Target, a flavin reductase-like domain-containing protein from Pseudomonadota: MEIDFEAITEYQRYKLMASLIVPRPIALVTTLGADGTVNAAPFSMFNMLGEEPPIVMLSVNRLADGALKDTAVNIAREREFVVHLADEPIAQKMHRCGERFAPNVSELEEVGFTALVSTRVKPPRIAEAPVAFECELWETLQTSSRHIFIGKVLMLHARDELIDPESWRVRLQHYFPVGRFGASDYVTTRDRFEL

Starting minibinder: GKKVENFNPLEMKAYDDFKKEFDKTLDELRATGKKYTLKEVQEEAGKAQLLVANKYYTGDTYDAMFKFDDAADKLIKEYMKQ

Here is the predicted structure of the unmutated complex.
Amino acid sequence: MEIDFEAITEYQRYKLMASLIVPRPIALVTTLGADGTVNAAPFSMFNMLGEEPPIVMLSVNRLADGALKDTAVNIAREREFVVHLADEPIAQKMHRCGERFAPNVSELEEVGFTALVSTRVKPPRIAEAPVAFECELWETLQTSSRHIFIGKVLMLHARDELIDPESWRVRLQHYFPVGRFGASDYVTTRDRFEL
Amino acid sequence: GKKVENFNPLEMKAYDDFKKEFDKTLDELRATGKKYTLKEVQEEAGKAQLLVANKYYTGDTYDAMFKFDDAADKLIKEYMKQ
Repeated sequence: MEIDFEAITEYQRYKLMASLIVPRPIALVTTLGADGTVNAAPFSMFNMLGEEPPIVMLSVNRLADGALKDTAVNIAREREFVVHLADEPIAQKMHRCGERFAPNVSELEEVGFTALVSTRVKPPRIAEAPVAFECELWETLQTSSRHIFIGKVLMLHARDELIDPESWRVRLQHYFPVGRFGASDYVTTRDRFEL
Repeated sequence: GKKVENFNPLEMKAYDDFKKEFDKTLDELRATGKKYTLKEVQEEAGKAQLLVANKYYTGDTYDAMFKFDDAADKLIKEYMKQ
């Protein structure tokens, strides 16, 4: 089957790409609103881009009227954000952060996450997450449908059992993040194999 | 995807709003008196789905739209027959 992307709609392009480019890592992102409210929302257009500088990307789609989502507004203004990876114990709370709450309500508090002070950036981190990367905005790319933020990683927080400090290797037997699969599924990472 | 009979109350509210917004969009297209291609109708319908998804969800809001696709496809087919 061959599909000309100029012959299909923007939403049809999204459905095909997002369903085929899987598994997708998930960034649970915390940011600060102008009033100091802590915003939390999950995004699966996220990946590592490089190690020198140490950068990740976060692609946030626009609202139907072309305006920016709260996360994108906050990143553009504050230039700081925290990316968390989620495991199975926090997956439901992370999913609920995708629900829209009142503007003065923190998703982090509503779903029952605990805020911890970050070391290098102003947005707090989520205590229950196994991994957090404190990021500062390094570059922004724009398309008609997205703001693509490139974040430089300043600080890693990891649960004590996850990293061997002698080798800086991740202990994968203790690390089972969830990802997105297809349109609306989550996947575990418990079934792995070597080649 | 998740079937409508398994929607929780928030999902049902979003689904009801989606149907209302979608009907409004199709009625407005009809009222112009213009002929539209299938792709043009699908583009306007996608904007209506995104509008409702953004009202109830944040983050990856396109993923929330997938729940409405079967109803959207049916309504678009009905519009195109007229």

The site includes a helical stretch of the target bearing Tyr11, Tyr14 and Lys15, along with Phe43, Ser44, Leu63, Ala64, Gly98, Arg100 and Arg180. The binder meets it mainly through its second and third helices and the loop between them. All structures and outcomes here are computed rather than measured, so real binding may differ.

Each candidate mutates the incumbent, the best binder so far, and is compared with it.

## Candidate 1

Problem: What does lysine 55 to tyrosine do in the second helix?

Solution: It scores below the incumbent. Lys55 only grazes the target's Arg100, and the variant cannot be placed reliably, so contacts offer no explanation.

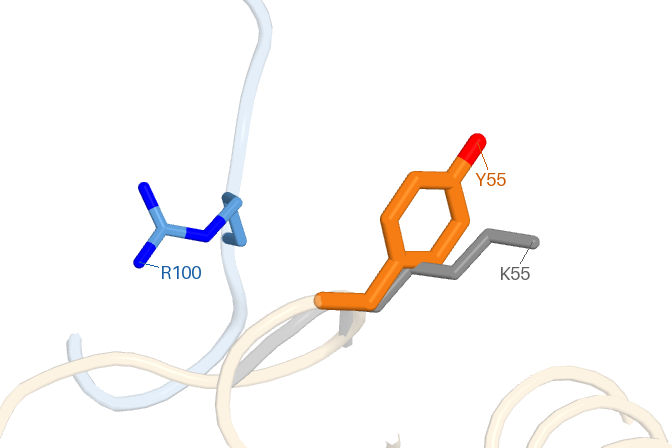
Lysine 55 to tyrosine near Arg100, with the old side chain gray, the new one orange and target residues blue. The close-ups each come from a single predicted structure, whose polar contacts are dashed; the text goes by what most predictions agree on, which may be fewer bonds.

## Candidate 2

Problem: How does tyrosine 57 to glutamine, in the loop, fare with aspartate 69 to tyrosine, in the third helix?

Solution: The pair is predicted to impair binding greatly. Tyr57 rests on the target's Gly98, while Asp69 hydrogen-bonds to its Tyr11 and forms a salt bridge with its Lys15. Tyrosine cannot supply that charge, but the variant's position is uncertain and either mutation could be responsible.

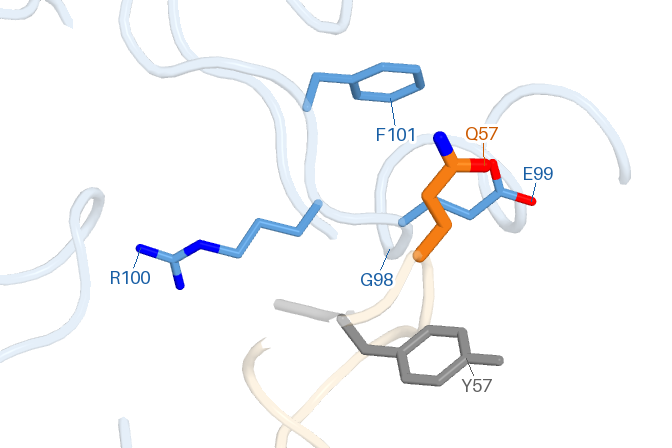
Tyrosine 57 to glutamine, overlaid on the earlier pose, with the target's Gly98, Glu99, Arg100 and Phe101.

## Candidate 3

Problem: What follows from leucine 50 to arginine in the second helix?

Solution: Predicted binding is about unchanged. Arginine keeps leucine's contact with the target's Ala64, adding a salt bridge to Glu10 and a hydrogen bond to the Arg62 backbone. The cost of shedding water may cancel these gains.

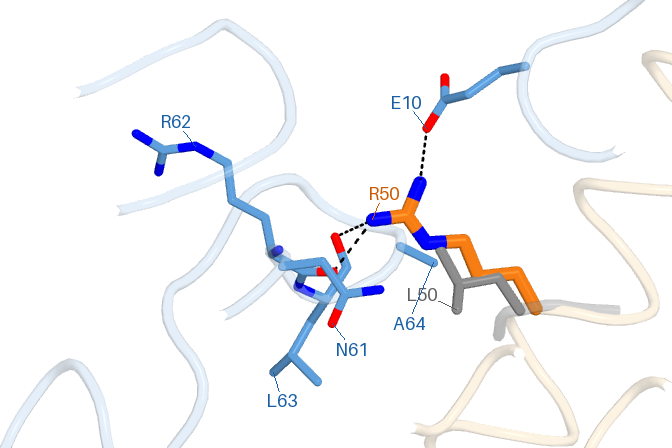
Leucine 50 to arginine, with the target's Glu10, Arg62 and Ala64.

## Candidate 4

Problem: What about leucine 10 to valine, in the first helix, with phenylalanine 66 to tryptophan, in the third?

Solution: The candidate scores level with the incumbent. Valine loses leucine's contact with the target's Glu99. Tryptophan keeps phenylalanine's packing against the target's Tyr11, Tyr14, Lys15 and Ala183 and also reaches Gly182, suggesting room for a larger ring.

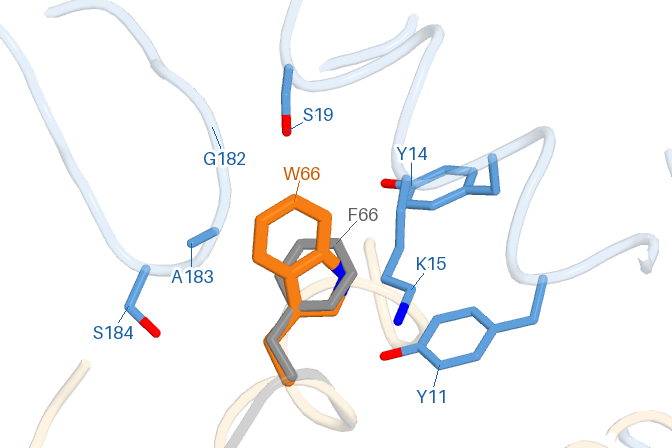
Phenylalanine 66 to tryptophan, with the target's Tyr11, Tyr14, Lys15 and Ala183.

## Candidate 5

Problem: How does aspartate 63 to glutamate affect the third helix's fit?

Solution: It is expected neither to help nor to hurt. The longer acid drops the hydrogen bond to the target's Tyr14 but retains the salt bridge with Arg180, so charge may matter more than length.

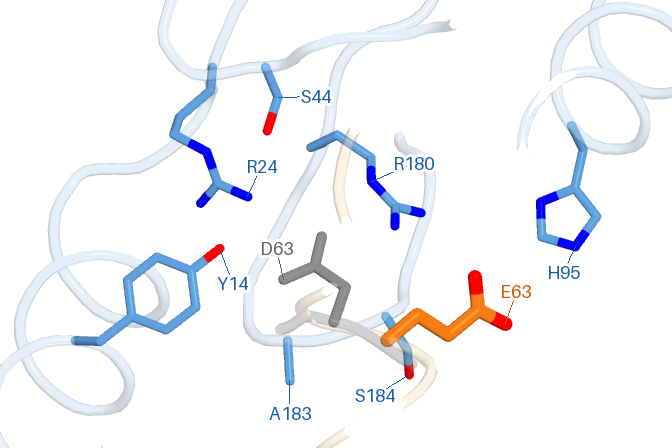
Aspartate 63 to glutamate, with the target's Tyr14, Arg24 and Arg180.

## Candidate 6

Problem: What happens with glutamine 42 to asparagine, in the second helix, and threonine 58 to valine, in the loop?

Solution: The pair is computed to be roughly neutral. The shorter Asn42 loses the hydrogen bond to the target's Gln12. Val58 preserves the backbone bond to the target's Gly98 and adds packing on Ala41 and Arg100.

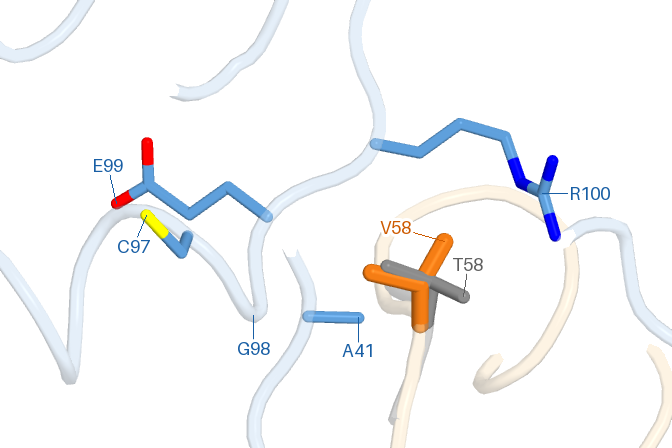
Threonine 58 to valine, with the target's Ala41, Gly98 and Arg100.

## Candidate 7

Problem: What does tyrosine 56 to arginine do at the end of the second helix?

Solution: It is expected to hurt. The backbone bond to the target's Arg100 survives, but the binder's Phe66 loses its packing on the target's Tyr11, Tyr14 and Lys15. The tyrosine may help hold the binder in shape.

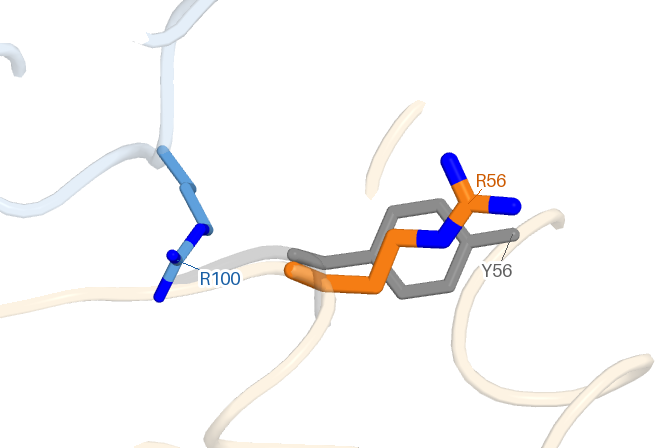
Tyrosine 56 to arginine, beside the target's Arg100.

## Candidate 8

Problem: How does the loop respond to threonine 58 to phenylalanine with aspartate 60 to glutamine?

Solution: This candidate is predicted to bind far worse. Thr58 lies against the target's Gly98, and Asp60 packs on its Phe43 and hydrogen-bonds to its Ser44. The larger replacements may crowd the loop, though no dependable pose emerges to show it.

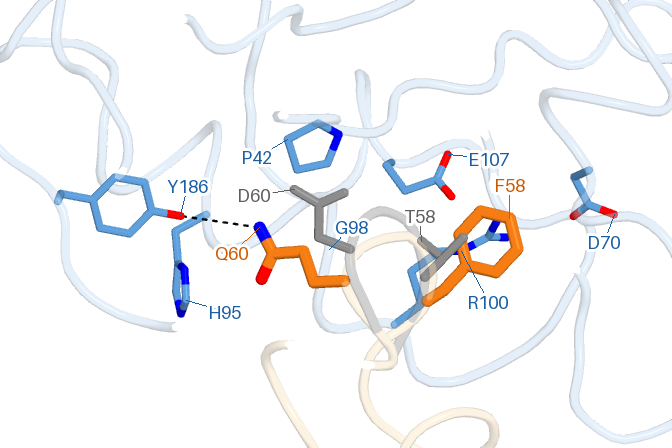
Threonine 58 to phenylalanine and aspartate 60 to glutamine, with the target's Pro42, Gly98 and Arg100.

## Candidate 9

Problem: What comes of tyrosine 57 to aspartate with aspartate 69 to glutamine?

Solution: The result scores far below the incumbent. The ring against the target's Gly98 and the charge facing its Lys15 both disappear. The new arrangement is uncertain, and the two effects cannot be separated.

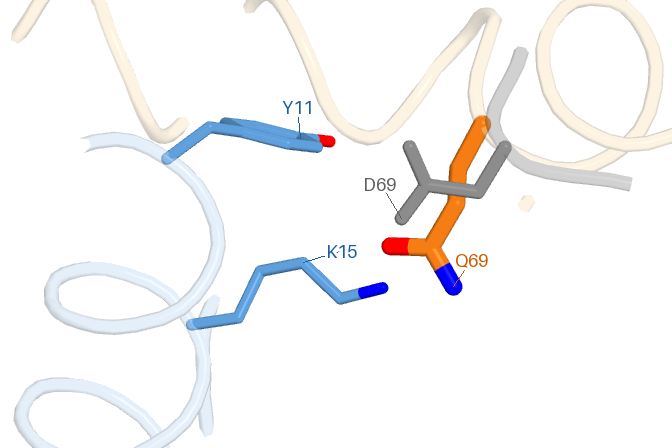
Aspartate 69 to glutamine, with the target's Tyr11 and Lys15.

## Candidate 10

Problem: What does alanine 71 to isoleucine do in the third helix?

Solution: It is predicted to improve binding and becomes the incumbent. Neither side chain makes lasting contact with the target, but the binder's Gln49 now packs on the target's Tyr11. Better packing within the binder is a possible cause.

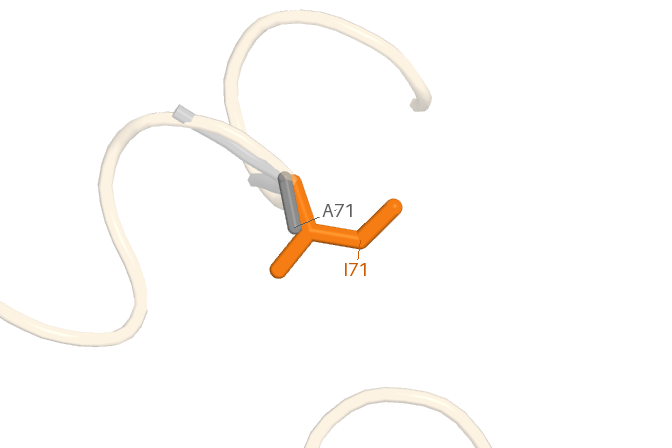
Alanine 71 to isoleucine, with no target residue near enough to draw.

## Candidate 11

Problem: How does phenylalanine 66 to tyrosine fare with aspartate 69 to lysine?

Solution: The pair is computed to be highly unfavorable. The variant has no trustworthy placement, but it plausibly swaps a salt bridge with the target's Lys15 for repulsion. The hydroxyl added at position 66 could also contribute.

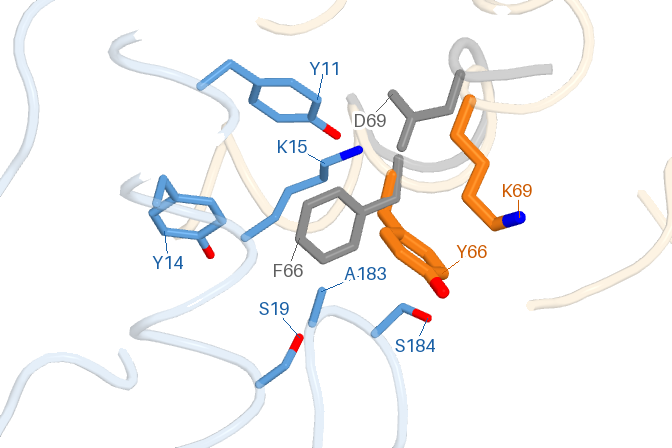
Phenylalanine 66 to tyrosine and aspartate 69 to lysine, with the target's Tyr11, Tyr14 and Lys15.

## Candidate 12

Problem: What follows from asparagine 54 to aspartate in the second helix?

Solution: It scores far above the incumbent and replaces it. Aspartate keeps the packing on the target's Leu63 and the backbone bond to Arg100, and gains a hydrogen bond to the Ala64 backbone. A carboxylate accepts bonds from backbone NH groups well, and the target's nearby Lys69 and Arg100 may also favor its charge.

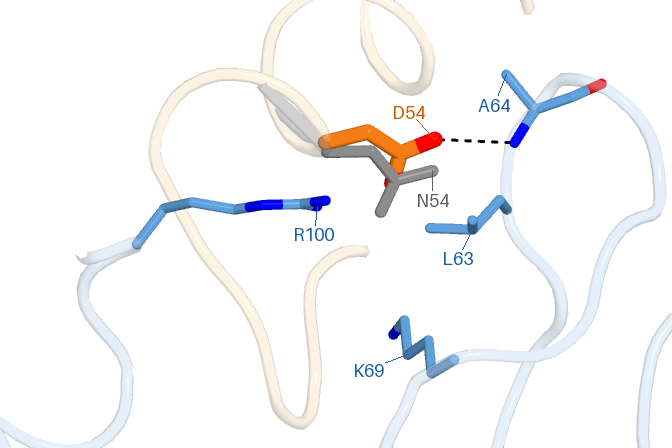
Asparagine 54 to aspartate, with the target's Leu63, Ala64, Lys69 and Arg100.

## Candidate 13

Problem: What about lysine 39 to valine with glutamine 49 to methionine, both in the second helix?

Solution: The pair is expected to help, and both mutations are carried forward. Valine gives up lysine's bond to the target's Glu6 backbone and most of its packing, but removes a positive charge near the target's Arg13. Methionine keeps glutamine's contact with the target's Tyr11, offering that ring a less polar partner. Either could explain the gain.

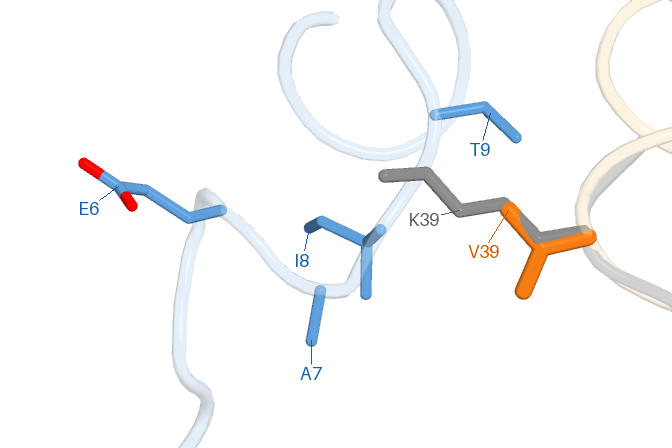
Lysine 39 to valine, with the target's Glu6, Ala7, Ile8 and Thr9.

## Candidate 14

Problem: What happens with tyrosine 57 to phenylalanine and, early in the third helix, tyrosine 62 to proline?

Solution: The candidate is predicted to bind worse. Position 57 loses the backbone bond to the target's Arg100 that it makes in the incumbent. Pro62 still packs on the target's Tyr14 and Asn61 but lacks tyrosine's hydrogen bond to Glu10. Either loss may matter.

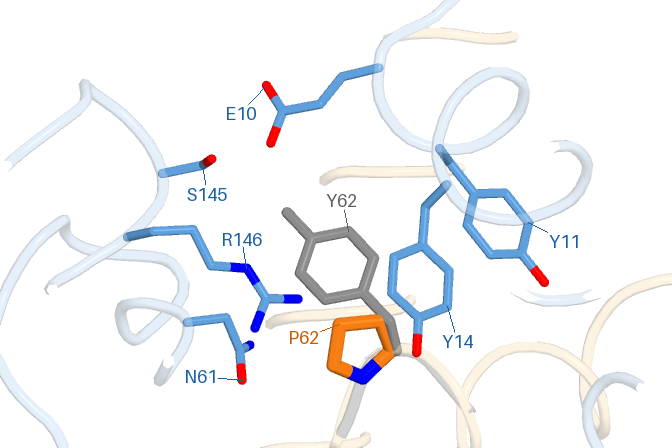
Tyrosine 62 to proline, with the target's Glu10, Tyr14 and Asn61.

## Candidate 15

Problem: How does threonine 58 to valine fare with tyrosine 62 to glutamate?

Solution: Together they are expected to hurt badly. Val58 keeps its bond to the target's Gly98, whereas Glu62 loses contact with the target's Glu10 and Asn61. Since valine appeared in a neutral pair earlier, suspicion falls on glutamate, which Glu10 may repel.

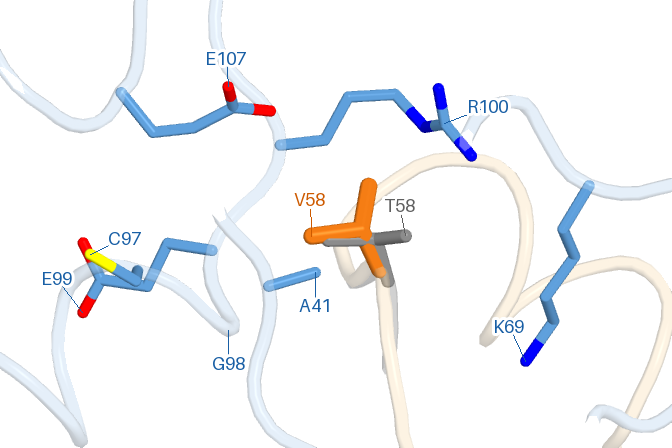
Threonine 58 to valine, with the target's Gly98 and Arg100.

## Candidate 16

Problem: What does glutamine 42 to serine do?

Solution: It scores about even with the incumbent. Serine, like asparagine earlier, loses the hydrogen bond to the target's Gln12, which therefore seems dispensable.

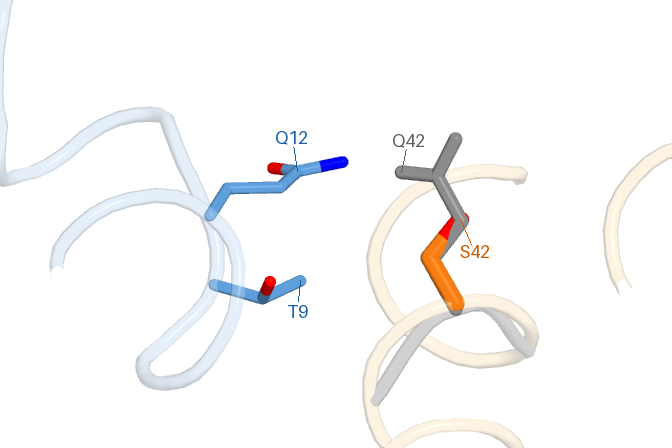
Glutamine 42 to serine, with the target's Thr9 and Gln12.

## Candidate 17

Problem: What comes of aspartate 69 to serine?

Solution: It is predicted to impair binding severely. Serine hydrogen-bonds to the target's Lys15, but the salt bridge and the contacts with Tyr11 vanish. This single mutation isolates Asp69's importance and fits the poor results of every pair that replaced it.

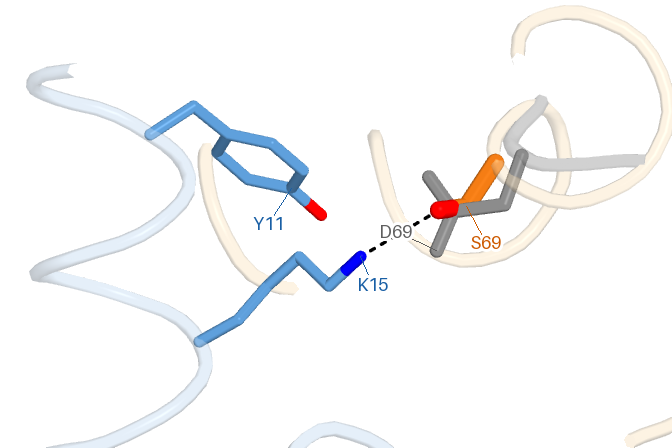
Aspartate 69 to serine, with the target's Tyr11 and Lys15.

## What the target wants

The best design is candidate 13, which carries Val39, Met49, Asp54 and Ile71 and scores far above the start, with a confidently modelled interface.

Final sequence: GKKVENFNPLEMKAYDDFKKEFDKTLDELRATGKKYTLVEVQEEAGKAMLLVADKYYTGDTYDAMFKFDDIADKLIKEYMKQ

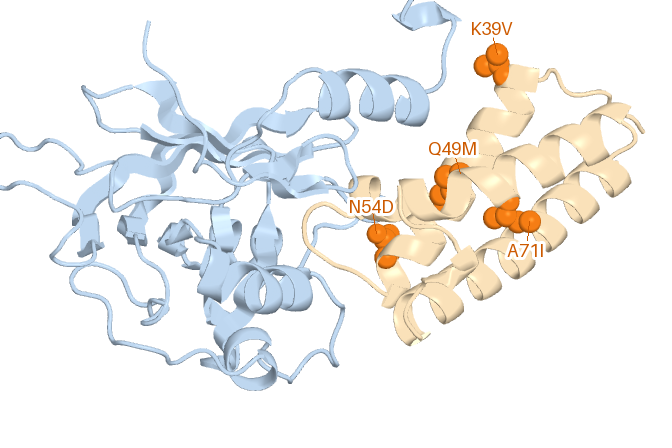
The final complex, with the target pale blue, the binder pale orange and side chains that differ from the start as orange spheres.

The predictions favor well-placed acids on the binder: Asp69 against the target's Tyr11 and Lys15, Asp54 at its Ala64 backbone, and either acid at position 63 facing its Arg180. They also favor the binder's aromatics around the target's Tyr14, with tyrosine at 62 and phenylalanine or perhaps tryptophan at 66.

In the binder's loop, they support keeping Tyr57, Asp60 and a compact residue at 58, although that evidence comes from paired mutations. Isoleucine is preferred at 71, and Val39 and Met49 are favored as a pair. Positions 42 and 50 tolerate the changes tried.

The predictions argue against removing the acid at 69, putting tyrosine at 55 or arginine at 56, and probably against enlarging both 58 and 60 or placing an acid at 62.